Designing a minibinder for an ASCH domain-containing protein

The target is an ASCH domain-containing protein: MSTTGTGTSTSTSTSHDIDIDSLTPEGMARIPKDEFAYPGPVRDALTASILAGRKTSTACLHREFEILDERIPKAGDLRMLIDSHGQDIAILRYTSIESKRFIDVDDRHAIDEGEGYTDAAGWRKAHANFWNSTEYREEFGQDFTINDDTLVTLERFEVARLL

The starting minibinder is: MSEEELEELRAKLRSMSKEEIIEAAQEFYEEYVKDEVSEDVVFKVRELGDGLMFKLSENLGLVVFLPEADIGVYGNDEEVARKFREFLLRR

Backbone model:
């Protein structure tokens, strides 16, 4: 998993969206990077899907926030989308955050992942394979196995600014 | 655009090099977009693996997916996408 959410995006004290036009260069530099997959063809495809407005949702397991000691994102949070060369290419704004059981993830999320899924069943099969993989377990625990009740965090977002 | 025209467009896109697609996108920008946007934003091209992204303004972009030969638009401006498809087909 390539998402590295540091603690640098501490939210302001308000619930309204940050005005990107009012950010200083220092404010821009503080926007946490959002990495989709490792650099290469997968990141390139996900990035293209995001920039085309087709990928508007992503998923991680809730347990990852606890393991990494990271704050769960909230609506209004900004992230910097980077390409496979590490260049800043767009500012994303999270629009909703929802946690639900793996079995309850619906077709809308699967489609909005922008990766060609047409229903939640296909999405679940692919993501079960990923979350049960050796690679995932090396990072997040050798004893982990996903089940129907595993808590999934769905993060919806939009491109707020093209750079 | 009819399904037949879309398939003709896909065939045309698949026959074009990336350089040819970039040139067409720049011509499209100059002819149909530059004067309407009224921004200080410079037209930008980004390569995303086999695909291409064209920044037209701060909040408007075109994405060409290759080898799928599909075109997407960010900014909820399907009129720009439609005009670009027609531009490519006629070029």
């Amino acid at each position: 998993m390539s998402t590295t959410g540091t603690g640098t995006s501490t939210s302001t004290s308000t619930s309204h969206d940050i005005d990107i036009d009012s950010l200083t260069p220092e404010g821009m530099a503080r926007i946490p990077k959002d990495e989709f997959a490792y650099p290469g063809p997968v990141r390139d495809a996900l990035t293209a899907s995001i920039l085309a407005g087709r990928k508007t949702s992503t998923a991680c397991l809730h347990r990852e926030f606890e393991i990494l000691d990271e704050r769960i994102p909230k609506a209004g949070d900004l992230r910097m989308l980077i390409d496979s060369h590490g260049q800043d290419i767009a500012i994303l704004r999270y629009t909703s955050i929802e946690s639900k059981r793996f079995i309850d993830v619906d077709d809308r999320h699967a489609i909005d992942e922008g990766e060609g899924y047409t229903d939640a069943a296909g999405w679940r099969k692919a993501h079960a394979n990923f979350w049960n993989s050796t690679e995932y377990r090396e990072e997040f625990g050798q004893d982990f196995t996903i089940n129907d009740d595993t808590l999934v965090t769905l993060e919806r977002f939009e491109v707020a600014r093209l750079l | 655009m009819s399904e037949e025209e879309l398939e003709e467009l896909r065939a045309k896109l698949r026959s074009m090099s990336k350089e040819e697609i970039i040139e067409a996108a720049q011509e499209f920008y100059e002819e149909y977009v530059k004067d309407e946007v009224s921004e200080d934003v410079v037209f930008k091209v980004r390569e995303l693996g086999d695909g291409l992204m064209f920044k037209l303004s701060e909040n408007l972009g075109l994405v060409v997916f290759l080898p799928e030969a599909d075109i997407g638009v960010y900014g909820n401006d399907e009129e720009v996408a439609r005009k670009f498809r027609e531009f490519l087909l006629r070029r």

All structures and outcomes here are computed predictions, and none has been tested by experiment.

Do the binder swaps K44Y, G49R and V63F improve binding to the target? No, predicted binding is far worse, and the starting design stays. Before the swaps, the binder's Lys44, on strand 1, hydrogen-bonds to the backbone of target Leu163, its loop Gly49 bonds through its own backbone to target Asp44, and its Val63, on strand 3, rests against target Ala48, Leu51 and Ala52. The mutant cannot be placed reliably on the target. Added bulk may be the trouble, but no single swap can be blamed.

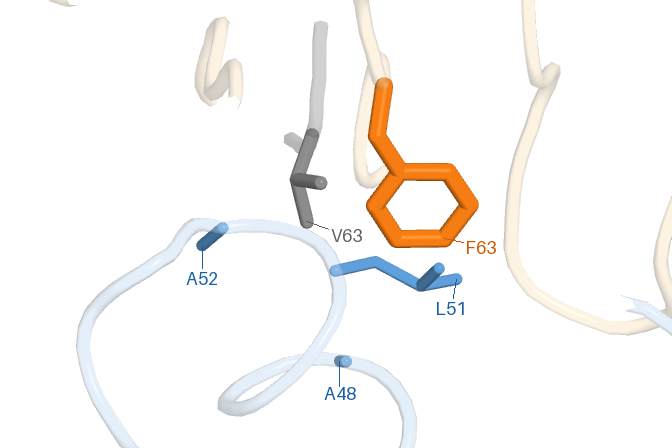
V63F is shown with the old side chain in gray, the new one in orange and target Ala48, Leu51 and Ala52 in blue. Only one of the repeated predictions is pictured each time, with dashes for its possible hydrogen bonds; the description keeps to bonds found in a majority of the models.

How is the thermodynamic favourability of binding affected by M53F? It is predicted to go up, and this mutant becomes the best design so far. Methionine and phenylalanine both reach from strand 2 to target Leu51 and Leu162, so the stiffer ring probably fits the same hydrophobic surface better. Elsewhere, binder Lys44 settles against target Leu163, while binder Ile71 loses its backbone hydrogen bond to target Arg54.

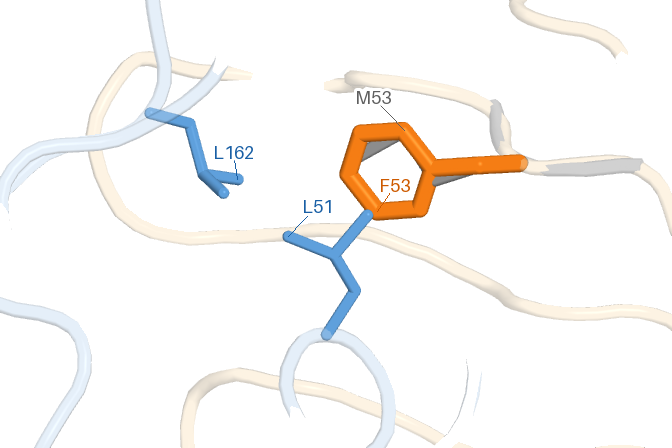
M53F is shown with target Leu51 and Leu162.

Would you expect L60R, G61H and F65I to push affinity up or down? Down, by prediction, so these strand 3 swaps are dropped. Binder His61 gains a hydrogen bond to the backbone of target Leu51, and position 60 still only grazes target Leu162. However, isoleucine gives up the close fit of binder Phe65 against target Ala48, Ala52 and Arg54, and binder Lys44 and Arg46 lose their hydrogen bonds to target Leu163. The losses apparently outweigh the gains.

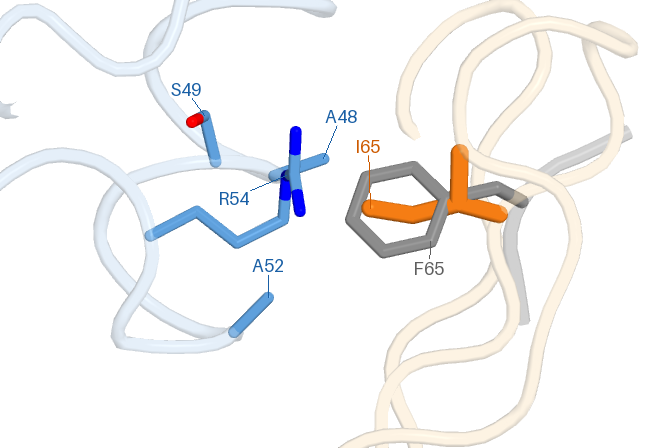
F65I is shown with target Ala48, Ser49, Ala52 and Arg54.

Do R46P, D70L and G72N make this binder stickier? No, it is predicted to be far less sticky, with no dependable bound structure, and is set aside. Binder Arg46 normally touches target Ile89 and hydrogen-bonds to the backbone of target Leu163. On strand 4, binder Asp70 forms a salt bridge with target Arg54, which binder Gly72 just brushes. Proline tends to disrupt strands and leucine cannot pair with a charge, so either could contribute.

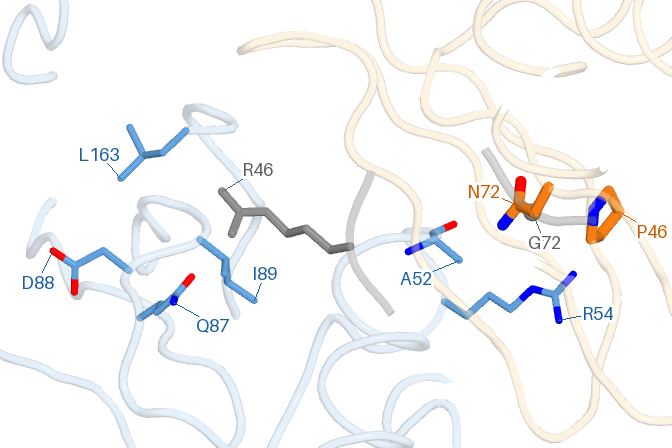
R46P and G72N are overlaid on the earlier pose, with target Ala52, Arg54, Gln87, Asp88, Ile89 and Leu163.

Do D40A and N59G improve binding? No, they make predicted binding far worse, and neither is kept. Both lie in binder loops, where Asp40 has no lasting contact with the target and Asn59 only skims target Ala160 and Leu162. Such faint contacts do not explain why the mutant has no reliable placement.

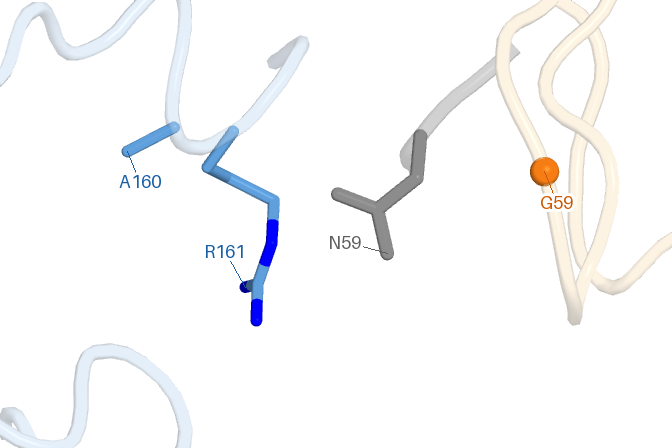
N59G is overlaid on the earlier pose, with target Ala160 and Arg161.

How does the favourability of binding respond to E30D, E58R and L60G? It falls sharply in the prediction, and the mutant, whose position on the target is uncertain, is discarded. Binder Glu30, in helix 2, makes no steady contact, and binder Leu60 is marginal. The binder's loop Glu58, though, forms a salt bridge with target Arg161 and a backbone-to-backbone hydrogen bond with target Leu162. Reversing its charge plausibly turns attraction into repulsion, although that swap is not tested alone.

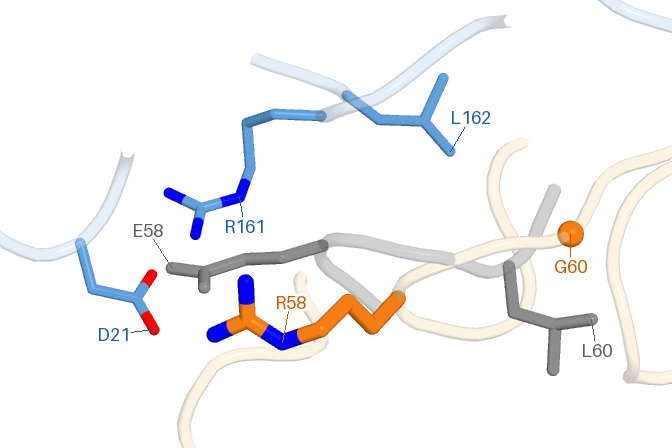
E58R and L60G are overlaid on the earlier pose, with target Asp21, Arg161 and Leu162.

In your opinion, does F53Y push affinity up or down? Predicted affinity goes down, so binder Phe53 stays. Tyrosine keeps the contacts with target Leu51 and Leu162 and adds target Ile89, but binder Phe65 loses its hold on target Ala52 and Arg54. The only new group is a hydroxyl, which may be costly to bury among hydrophobic side chains or may shift how the binder sits.

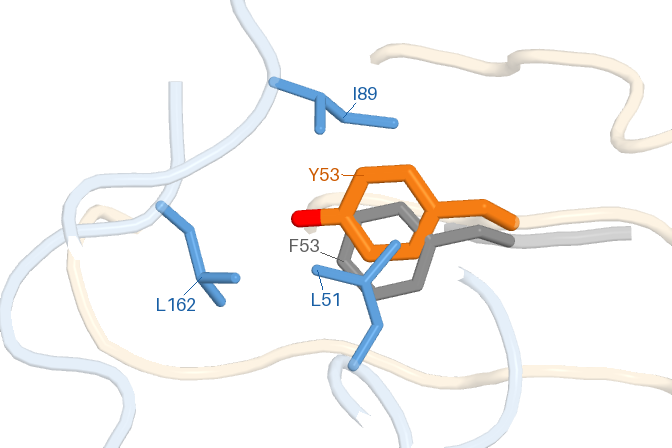
F53Y is shown with target Leu51, Ile89 and Leu162.

Is the binder stickier with K44L, V63I and Y74W? No, it is modelled as less sticky, and the swaps are dropped. Binder Leu44 cannot make lysine's hydrogen bond to target Leu163, and binder Ile63 trades target Leu51 for Ala48. On strand 4, binder Tyr74 lies against target Val159 and Leu162 and hydrogen-bonds to the Val159 backbone, whereas tryptophan meets target Ala52 and Arg54 instead. Binder Phe65 loses those same partners, which suggests that the rings compete for space.

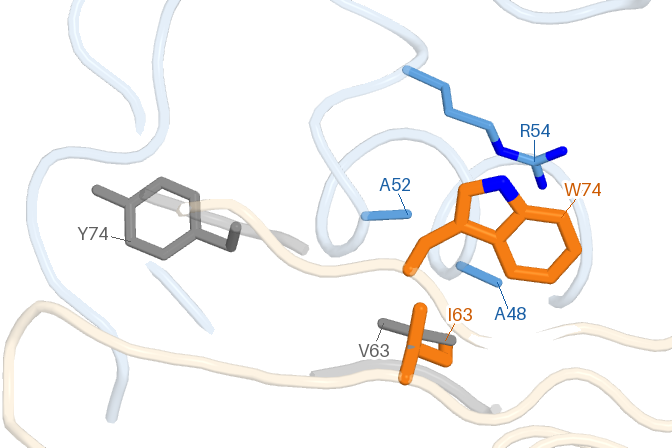
Y74W and V63I are shown with target Ala48, Ala52 and Arg54, the old binder overlaid on the new pose.

Does S57E improve binding to the target? No, computed binding is far worse, so serine stays. Either residue at this strand 2 position only brushes target Leu162, but the neighbours suffer. Binder Lys55 lets go of target Leu163, and binder Glu58 loses its backbone hydrogen bond with target Leu162. The longer, charged side chain may unsettle the stretch that holds the end of the target chain.

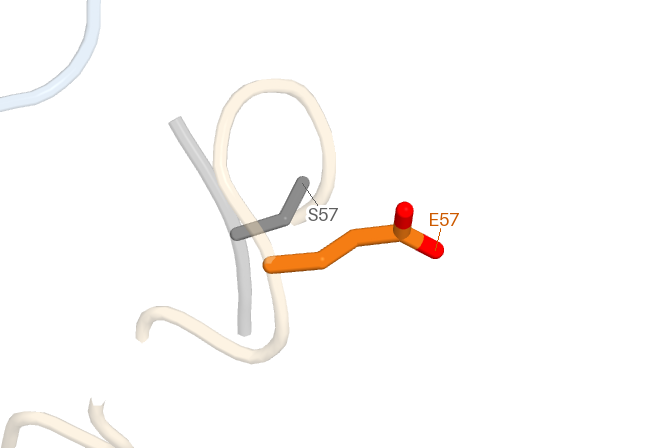
S57E is shown with no target residue near enough to draw.

What do K18P and E58R do to the favourability of binding? It is predicted to drop steeply, with no trustworthy bound structure, and both are discarded. Arginine again removes the binder's salt bridge to target Arg161. Binder Lys18 has no steady target contact, but proline could disturb helix 2, so the cause may be shared.

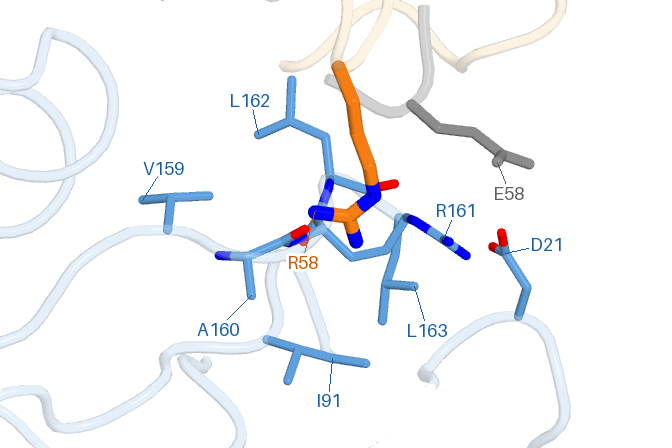
E58R is overlaid on the earlier pose, with target Asp21, Ile91 and Val159 through Leu163.

Which way do you think F65T moves affinity? Down, according to the prediction, and binder Phe65 is retained. Its ring spans target Ala48, Ala52 and Arg54, whereas threonine scarcely reaches target Ala48 and Arg54. Alanines leave a low, nonpolar patch on a helix, which a short, polar side chain probably cannot cover.

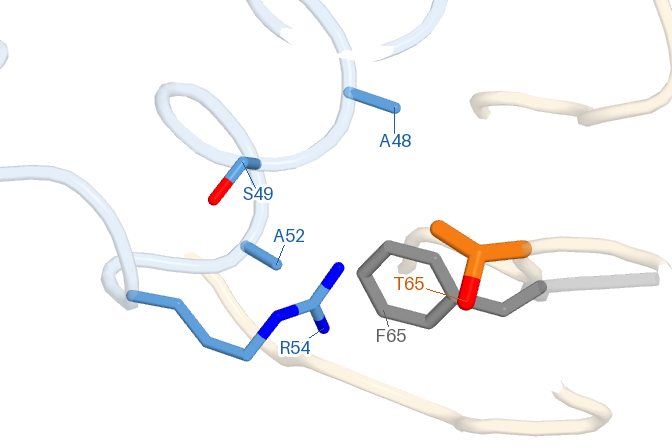
F65T is shown with target Ala48, Ser49, Ala52 and Arg54.

Do L60M and V73L make the binder stickier? No, it is expected to be less sticky, and neither is carried forward. Before and after, binder position 60 only grazes target Leu162, and binder position 73, on strand 4, only grazes target Ala52. The contacts offer no explanation.

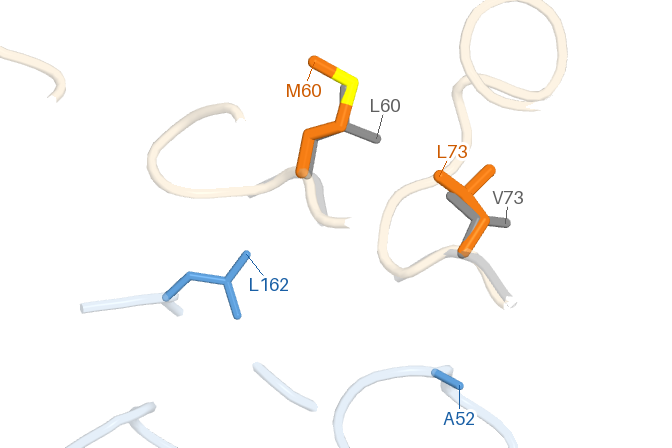
V73L and L60M are shown with target Ala52 and Leu162.

Does K44F improve binding? No, it makes predicted binding far worse, and binder Lys44 stays. Lysine lies against target Leu163, the last residue of the chain, and hydrogen-bonds to its backbone. Phenylalanine has neither a side-chain donor nor a positive charge, and the mutant finds no convincing placement. This lone swap suggests that the polar contact matters, in keeping with the earlier tyrosine and leucine mutants.

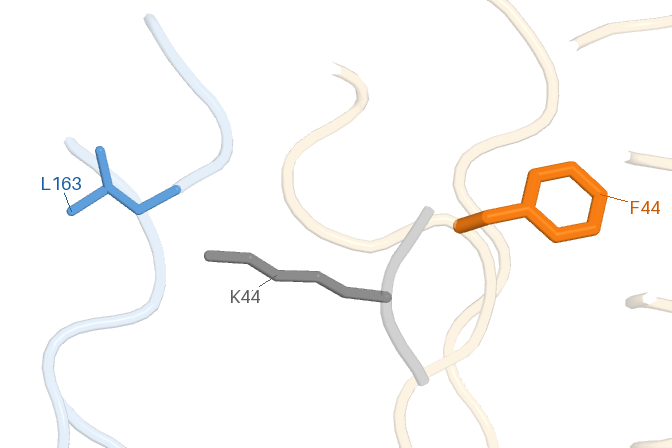
K44F is overlaid on the earlier pose, with target Leu163.

How is the favourability of binding affected by L48M, S57Y and E58V? It goes down a long way in the prediction, so all are dropped. On strand 1, binder Leu48 sits against target Thr47 and Ala48, while methionine meets target Asp44 and Leu51 instead. Binder Tyr57 finds no lasting partner, and binder Val58 loses both the salt bridge to target Arg161 and the backbone bond to target Leu162. A looser grip on the target's end is a plausible cause.

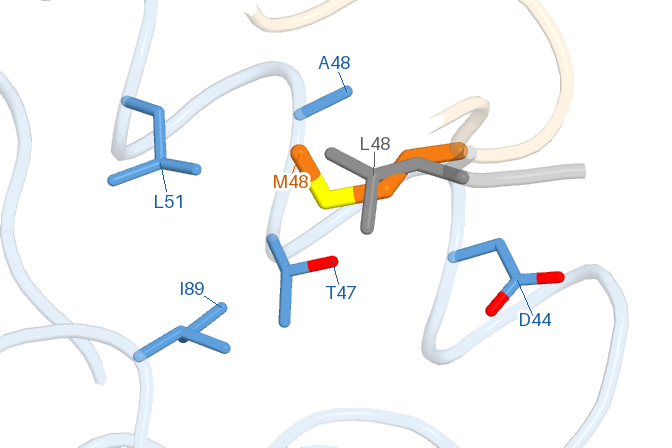
L48M is shown with target Asp44, Thr47, Ala48, Leu51 and Ile89.

Would you say F65L pushes affinity up or down? Predicted affinity goes far down, and the swap is rejected. Leucine still touches target Ala48, Ala52 and Arg54, and binder Lys44 merely stops resting against target Leu163, so the contacts hardly explain so large a fall. Together with the isoleucine and threonine mutants, it suggests that this patch prefers a broad, flat ring.

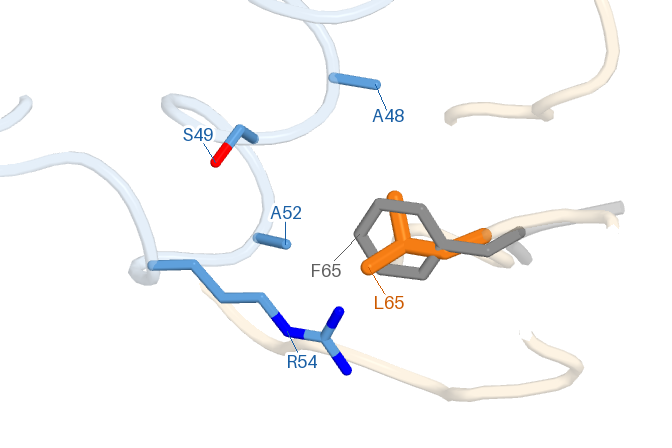
F65L is shown with target Ala48, Ser49, Ala52 and Arg54.

Do E58D and P67D make the binder stickier? Yes, it is predicted to be stickier, and these loop swaps join M53F in the best design so far. Binder Asp58 still touches target Arg161 and keeps the backbone bond to target Leu162. It loses the salt bridge but also avoids the like charge of target Asp21. Binder Asp67 has no steady contact, yet its neighbour Glu68 gains a salt bridge to target Arg54, perhaps offsetting hydrogen bonds lost by binder Gly49 and Lys55. Either swap could be responsible.

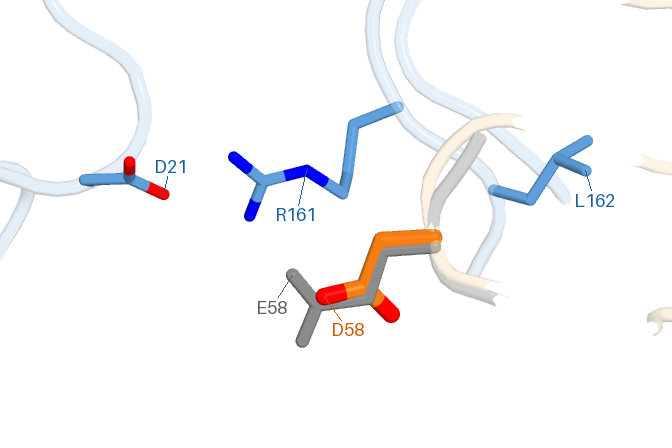
E58D is shown with target Asp21, Arg161 and Leu162.

Do D58R, L60V and G61A improve binding? No, modelled binding is far worse, and none is kept. Binder positions 60 and 61 still only skim target Leu162. Binder Arg58 preserves the backbone bond to that residue but brings a positive charge close to target Arg161. Repulsion would fit every mutant with arginine here, though each carries other swaps too.

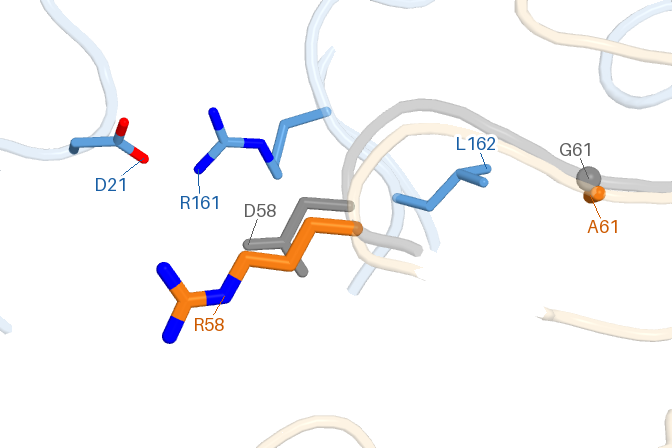
D58R and G61A are shown with target Asp21, Arg161 and Leu162.

How do Y29W, N59L and D70E affect the favourability of binding? It is predicted to go up, and all are kept. Binder Leu59 rests against target Ala160, which asparagine only brushes, and binder Glu70 maintains the salt bridge to target Arg54. Binder Trp29, in helix 2, has no steady contact. Elsewhere, binder Arg46 gains a hydrogen bond to the backbone of target Asp88, and binder Leu48 and Phe53 reach target Ile89. Broader hydrophobic contact may explain the gain, but no swap earns sole credit.

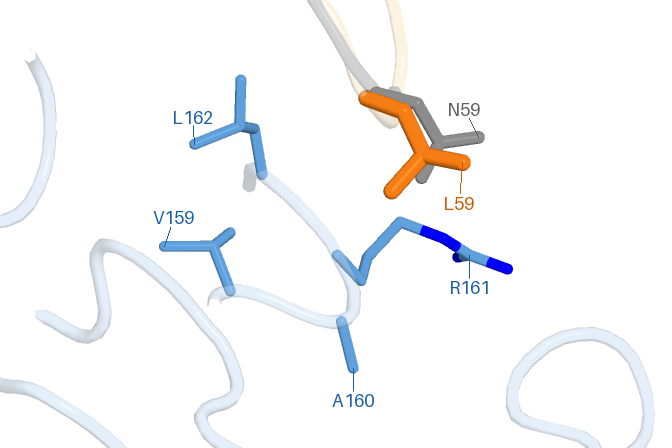
N59L is shown with target Val159, Ala160, Arg161 and Leu162.

The best design overall carries Y29W, M53F, E58D, N59L, P67D and D70E, and is predicted to bind far better than the start. Its sequence is: MSEEELEELRAKLRSMSKEEIIEAAQEFWEEYVKDEVSEDVVFKVRELGDGLFFKLSDLLGLVVFLDEAEIGVYGNDEEVARKFREFLLRR

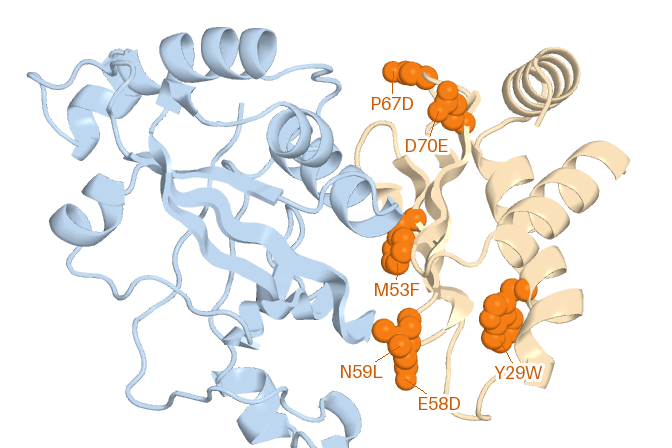
The final complex is shown with the target in pale blue, the binder in pale orange and the changed side chains as orange spheres.

The predictions favour a binder that holds the backbone at the end of the target chain. Binder Lys44, Arg46 and Lys55 supply long, positively charged hydrogen-bond donors to target Leu162 or Leu163, and binder Tyr74 bonds to target Val159. Binder position 58 does best with an acid. In the final complex its aspartate forms the salt bridge to target Arg161 again, despite lying near target Asp21.

They also favour hydrophobic cover for the target's helix and the residues beside it, with binder Phe53 against target Leu51, Ile89 and Leu162, binder Phe65 across target Ala48 and Ala52, and binder Leu48, Leu59 and Val63 adding nonpolar contact. Acids at binder positions 68 and 70 complement target Arg54. The changes to avoid in the binder are a hydroxyl on the ring at 53, smaller non-aromatic residues at 65, phenylalanine at 44, glutamate at 57 and, judging from combined swaps, arginine at 58.